# Fitting a nanobody to a DUF3846 domain-containing protein

The nanobody covers a mixed surface on its target, a DUF3846 domain-containing protein: exposed strands and neighbouring loops, one rich in aspartate and glutamate. Every structure and binding outcome here is computed, not measured.

Target sequence: MTAVSILVIPADSAEAVRVESIEPGLEPFQKLVGGYIEQLPGRDAPGVSGYSWLAYVNEEGKLENLPVNERATAFMHSVGGIHDWDAINGAMFIIGEGDGEESDYADIPPQLLHFAGQSMDISIPA

Starting nanobody: QVQLQESGGGLVQPGGSLRLSCAASGLTFNIRVTGWFRQAPGKEREFVAMIRRVRDRTDYADSVKGRFTISRDNGKNTVYLQMDSLKPEDTAVYYCAAKRFPSGSTREPESYDSWGQGTQVTVSS

The two are predicted to dock like this:
């Protein structure tokens, strides 16, 4: 069993930001973003040395005119993951980075969930 | 874009030591795995060692275990390969490579997105 917890940030503000459990893989990732994936720059989790996270979006989101994701954009701006003038289009998800022993991916660190909620000014249901 | 620059190669006698450096610049936060590969004349490029960003987890080719040590200096965006007890069969051009996805093979050159230009290591009497 290699399922991990991820944070899904839908572009439609009527859909809740949520934690989901998935088995990592190209097909589940592509389904989450609705197309081919693009990894955005990641950072170490705040206050947790040696633990990291990755963000994924649709690699053609701007070319396909997917809607601006205001919540994902706010989060990425606060972590310095995209330029201040840039935005995220379409759905985004965030996943913990594994060390490769049993999985290349890990549960999203709880510290990052807290930070994400603050960055987007929302409560994230478990 | 990530740029990688190797240094530290040279000529050394059997049993000697060398320390290779791989300095990274550009979008260095995209580097999730750094690997060292080597290529001897007439041979395919082969895996030597890798280090992951997460907890600096390492892996080594069987032929270098116990003799080579890969490490990372977080403050300088530099990965090192300490090579001890060098043998003539270690003679090769050594390449540093970076991988932006943590998933997939870490031992296959095709999985790495960025490459340095290489540094020559020659072990001979």

Each design mutates the reference, the best nanobody so far, within its binding loops, the CDRs.

## Design 1

Problem: F29D replaces a CDR1 ring lying against target P41 and R43. R55K alters CDR2's salt bridge to target D99, and R100L replaces a CDR3 residue whose backbone hydrogen-bonds to target Q39. Does binding get better or worse?

Solution: Much better, the prediction says, and this becomes the reference. Binder D29 keeps target P41 and forms a salt bridge with R43, while the D99 bridge and Q39 bond persist. The new charge pair may help, but no mutation is tested alone.

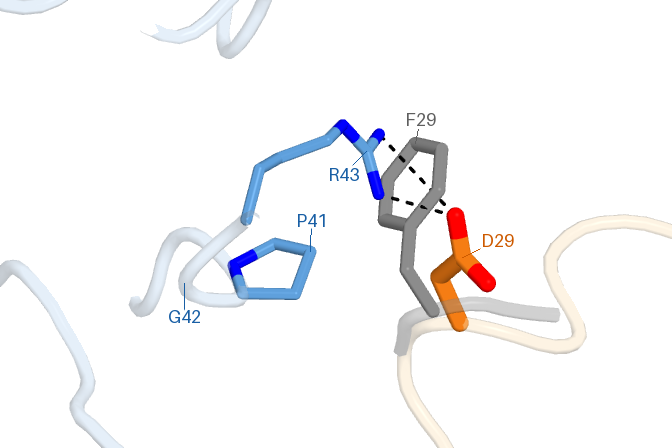
F29D, old side chain gray and new orange, with target P41, G42 and R43 in blue. In every panel, a dashed line is a polar contact in that particular model; the description keeps to bonds found in a majority of the models.

## Design 2

Problem: V54D changes a CDR2 valine resting on target E97, G98 and D99; S103R changes a CDR3 serine touching target D104. Which way does binding move?

Solution: Sharply downward in the prediction, with no reliable pose. The new aspartate probably repels the target's acidic loop.

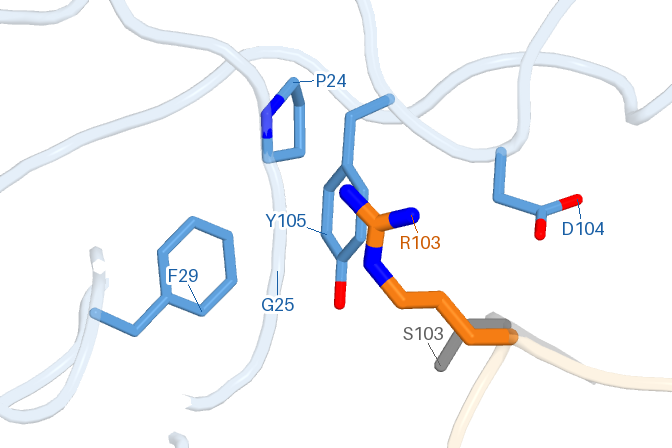
S103R overlaid on the reference pose, near target F29, D104 and Y105.

## Design 3

Problem: D29R reverses the charge paired with target R43, and S103M lengthens the side chain beside target D104. Is this worth synthesizing for tighter binding?

Solution: Likely yes: predicted binding improves, and both mutations carry forward. Binder M103 reaches target G25, L26, F29 and Y105, a largely hydrophobic patch suited to methionine. Binder R29 touches target P41 and R43 and hydrogen-bonds to the G42 backbone. These gains plausibly outweigh placing two positive charges together.

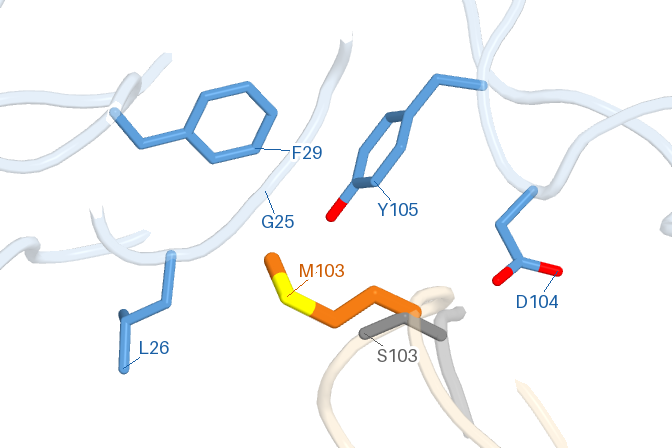
S103M with target G25, L26, F29 and Y105.

## Design 4

Problem: V54F enlarges the valine against the target's acidic loop. L100V and G104Q change CDR3 residues whose backbones bond to target Q39 and D104, respectively. Does complementarity improve?

Solution: No, modelled binding worsens greatly, and the nanobody's placement is uncertain. Crowding at binder position 54 or 104 is a possible cause.

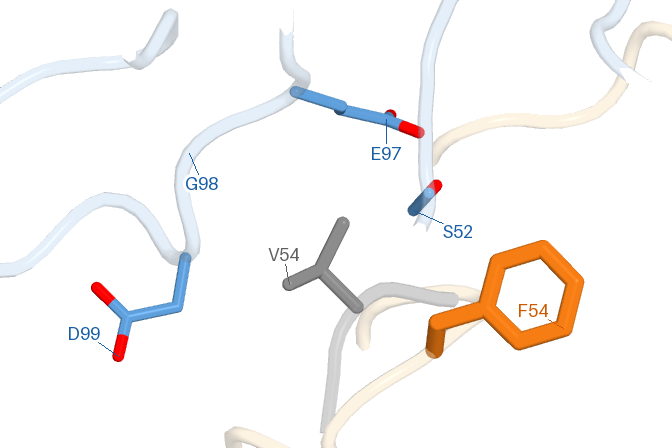
V54F overlaid on the reference pose, near target E97, G98 and D99.

## Design 5

Problem: L100R restores arginine where the backbone bonds to target Q39. F101W enlarges a CDR3 ring touching target I37, Q39 and Y56, and P102H replaces a proline against target L54, E97, D104 and Y105. In which direction do they push binding?

Solution: Steeply downward, as computed, with no dependable complex. Proline may brace CDR3 in a shape that the larger rings disrupt.

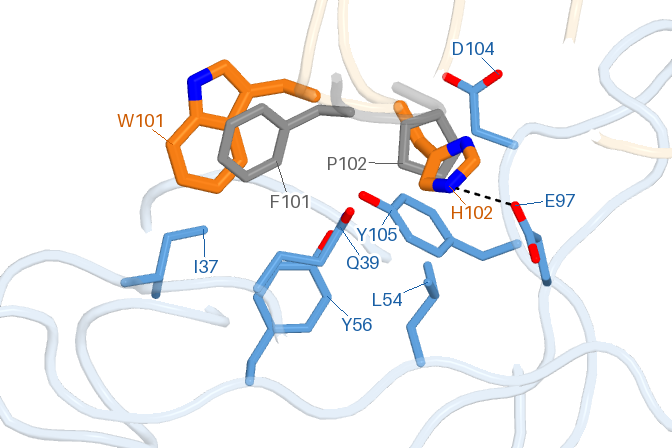
P102H and F101W with target Q39, L54, Y56 and Y105.

## Design 6

Problem: R57K alters CDR2's salt bridges to target D99 and E101. F101L removes the ring beside target Y56, and P102K the proline against target L54. Is binding better or worse?

Solution: It is predicted to be far worse, and no convincing pose emerges. Trading rigid proline for flexible, charged lysine could loosen CDR3's packing.

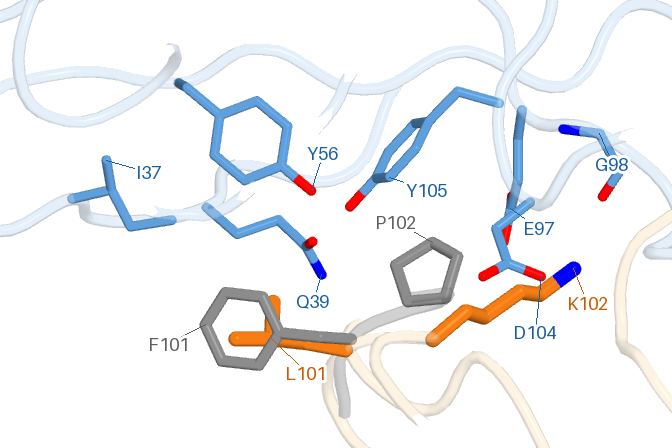
P102K and F101L overlaid on the reference pose, near target Q39, Y56 and Y105.

## Design 7

Problem: K55G removes a side chain touching target D99, F101Y adds a hydroxyl near target Q39, and M103S shortens the residue on the hydrophobic patch. Where does binding go?

Solution: Far downward in the model, leaving the contacts uncertain. Lost methionine packing is a reasonable suspect, though glycine may also slacken CDR2.

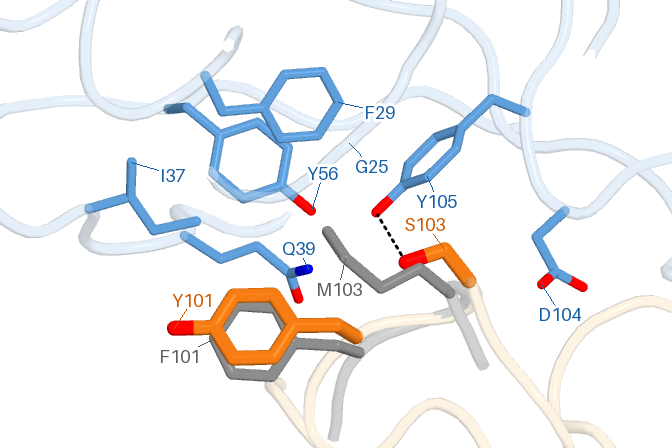
M103S and F101Y with target F29, Q39, Y56 and Y105.

## Design 8

Problem: R32K changes a CDR1 arginine that hydrogen-bonds to target S52, touches L54 and pairs with E97. G104D replaces the glycine bonded to target D104. Is this one worth making?

Solution: No, it is expected to bind much worse, and its pose is unresolved. The added aspartate may repel target D104, and lysine may not match arginine's reach.

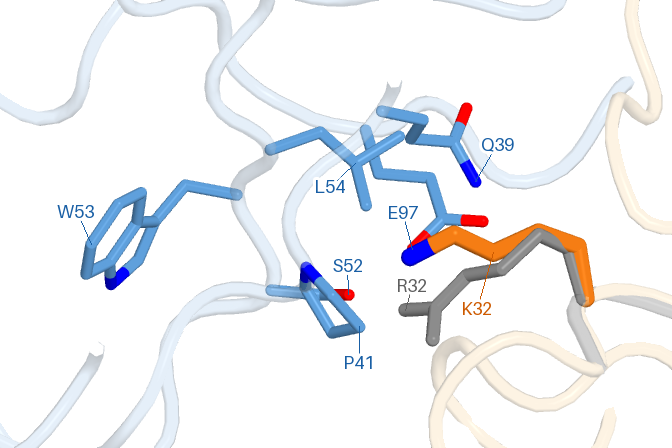
R32K overlaid on the reference pose, near target S52, L54 and E97.

## Design 9

Problem: R29Y puts a ring beside target P41 and R43, and L100F adds another where the backbone meets target Q39. R52V replaces a CDR2 arginine that bonds to the target's D99 backbone and pairs with D104. Is the fit improved?

Solution: No, predicted binding falls heavily, without a trustworthy pose. Valine can make neither of those polar interactions, which may explain the loss.

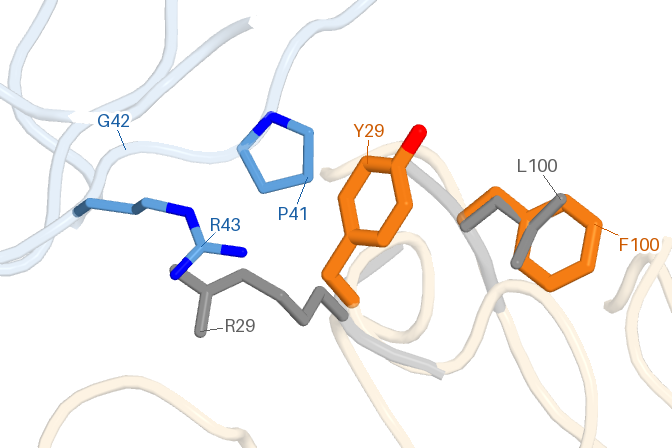
R29Y and L100F overlaid on the reference pose, with target P41, G42 and R43.

## Design 10

Problem: R29F replaces the arginine bonded to target G42, R57Q neutralizes the partner of target D99 and E101, and L100F enlarges the residue bonded to target Q39. Which way is binding pushed?

Solution: Strongly downward, by prediction, with no settled placement. Lost salt bridges could be responsible, as could L100F, shared with design 9.

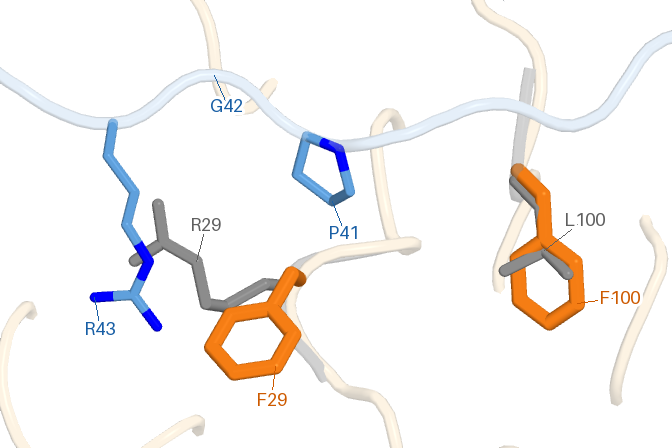
R29F and L100F overlaid on the reference pose, with target P41, G42 and R43.

## Design 11

Problem: R29G removes the side chain on target P41 and R43, R32L removes the charge paired with target E97, and V54L adds bulk beside target G98. Does binding strengthen or weaken?

Solution: Computed binding weakens greatly, and no clear interface emerges. Losing the salt bridge probably matters, though crowding may contribute.

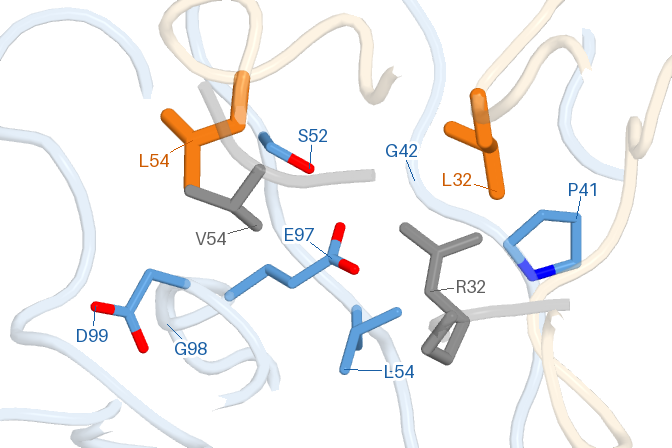
V54L and R32L with target S52, L54, E97 and D99.

## Design 12

Problem: R29L removes a positive charge beside target R43, while M103K adds one against target L26, F29 and Y105. Which direction does binding take?

Solution: A steep predicted drop, with the pose in doubt. Lysine resembles methionine in length, but burying its charge on a hydrophobic patch is probably costly.

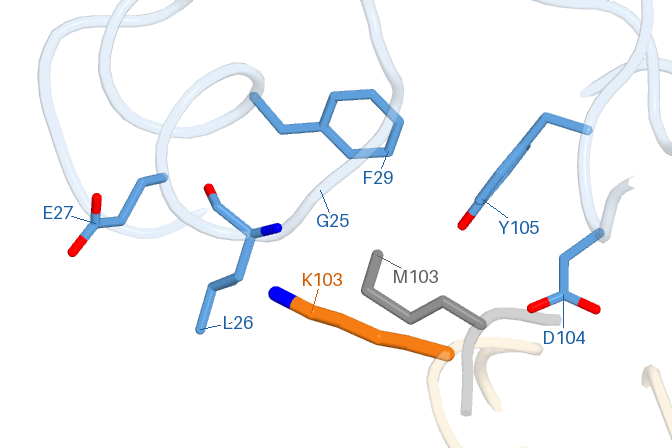
M103K overlaid on the reference pose, near target L26, F29 and Y105.

## Design 13

Problem: R29D returns aspartate beside target R43. V54R and G104R replace small residues contacting target E97 to D99 and D104, respectively. Does this merit synthesis?

Solution: No, modelled binding is far weaker, with no credible arrangement. The charges look complementary, so the arginines may simply lack room.

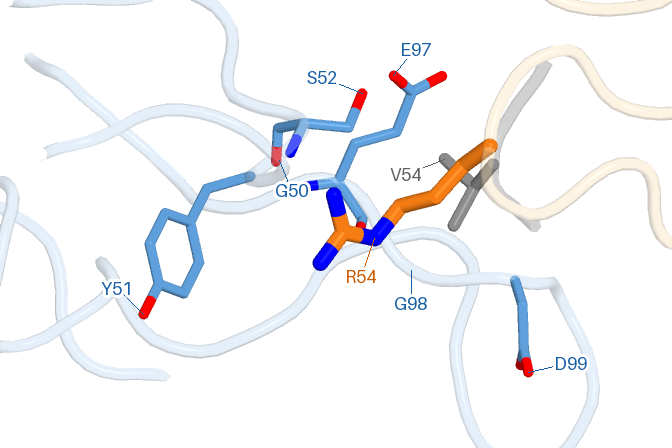
V54R overlaid on the reference pose, near target Y51, E97 and D99.

## Design 14

Problem: R29M replaces the arginine beside target R43, R52Y the one paired with target D104, and M103R the methionine on the hydrophobic patch. Do the surfaces match better?

Solution: No, expected binding is much poorer, and the contacts cannot be trusted. The design plausibly removes charge where it helps and adds it where it hurts.

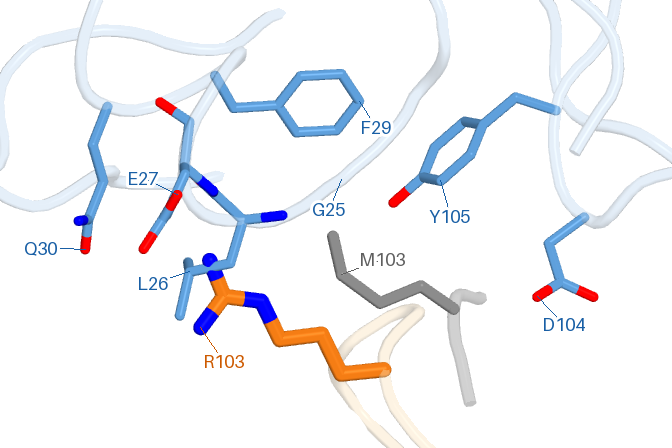
M103R overlaid on the reference pose, near target L26, F29 and Y105.

## Design 15

Problem: R29I removes the positive charge beside target R43, R57K shortens the partner of target D99 and E101, and F101Y modifies the ring on target I37, Q39 and Y56. Where does this push binding?

Solution: Upward, in the prediction, making this the reference. Binder I29 rests on target P41 and R43 without the G42 bond. Binder K57 touches both acids but bridges only to E101, and binder Y101 contacts just Q39. Relieved repulsion may outweigh these losses, though the contacts alone do not settle it.

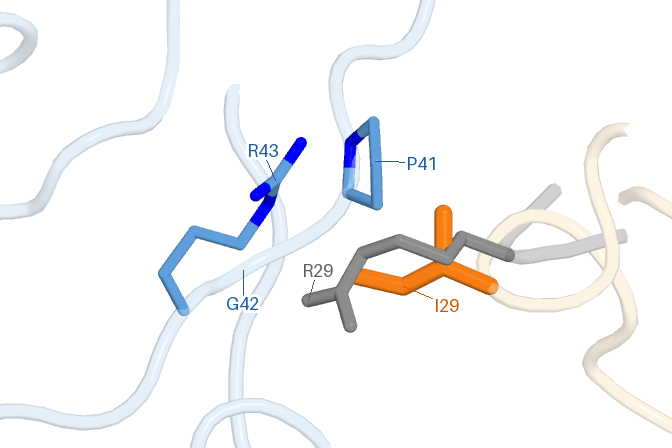
R29I with target P41, G42 and R43.

## What the predictions favor

Design 15 is the best overall, predicted to bind far better than the start. It carries F29I, R55K, R57K, R100L, F101Y and S103M.

Final nanobody: QVQLQESGGGLVQPGGSLRLSCAASGLTINIRVTGWFRQAPGKEREFVAMIRRVKDKTDYADSVKGRFTISRDNGKNTVYLQMDSLKPEDTAVYYCAAKLYPMGSTREPESYDSWGQGTQVTVSS

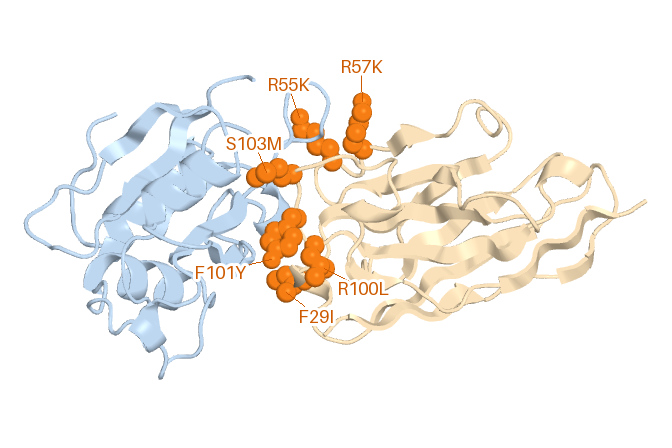
The final complex, target pale blue and binder pale orange, with side chains that differ from the start as orange spheres.

The predictions favor positive charges around the target's acidic loop: binder R32, R52, K55 and K57 pair with target E97, D104, D99 and E101, respectively. They also favor nonpolar packing, with binder P102 against target L54 and Y105, and binder M103 on the patch around target L26 and F29.

Binder position 29 accepts varied chemistry, with isoleucine in the best design. At target Q39, binder L100 supplies a backbone bond, and position 101 accepts phenylalanine or tyrosine.

Because mutations always come in groups, individual preferences remain inferences. Still, the predictions argue against adding bulk or charge at binder V54 and G104, charging position 103, or replacing R32, R52 or P102.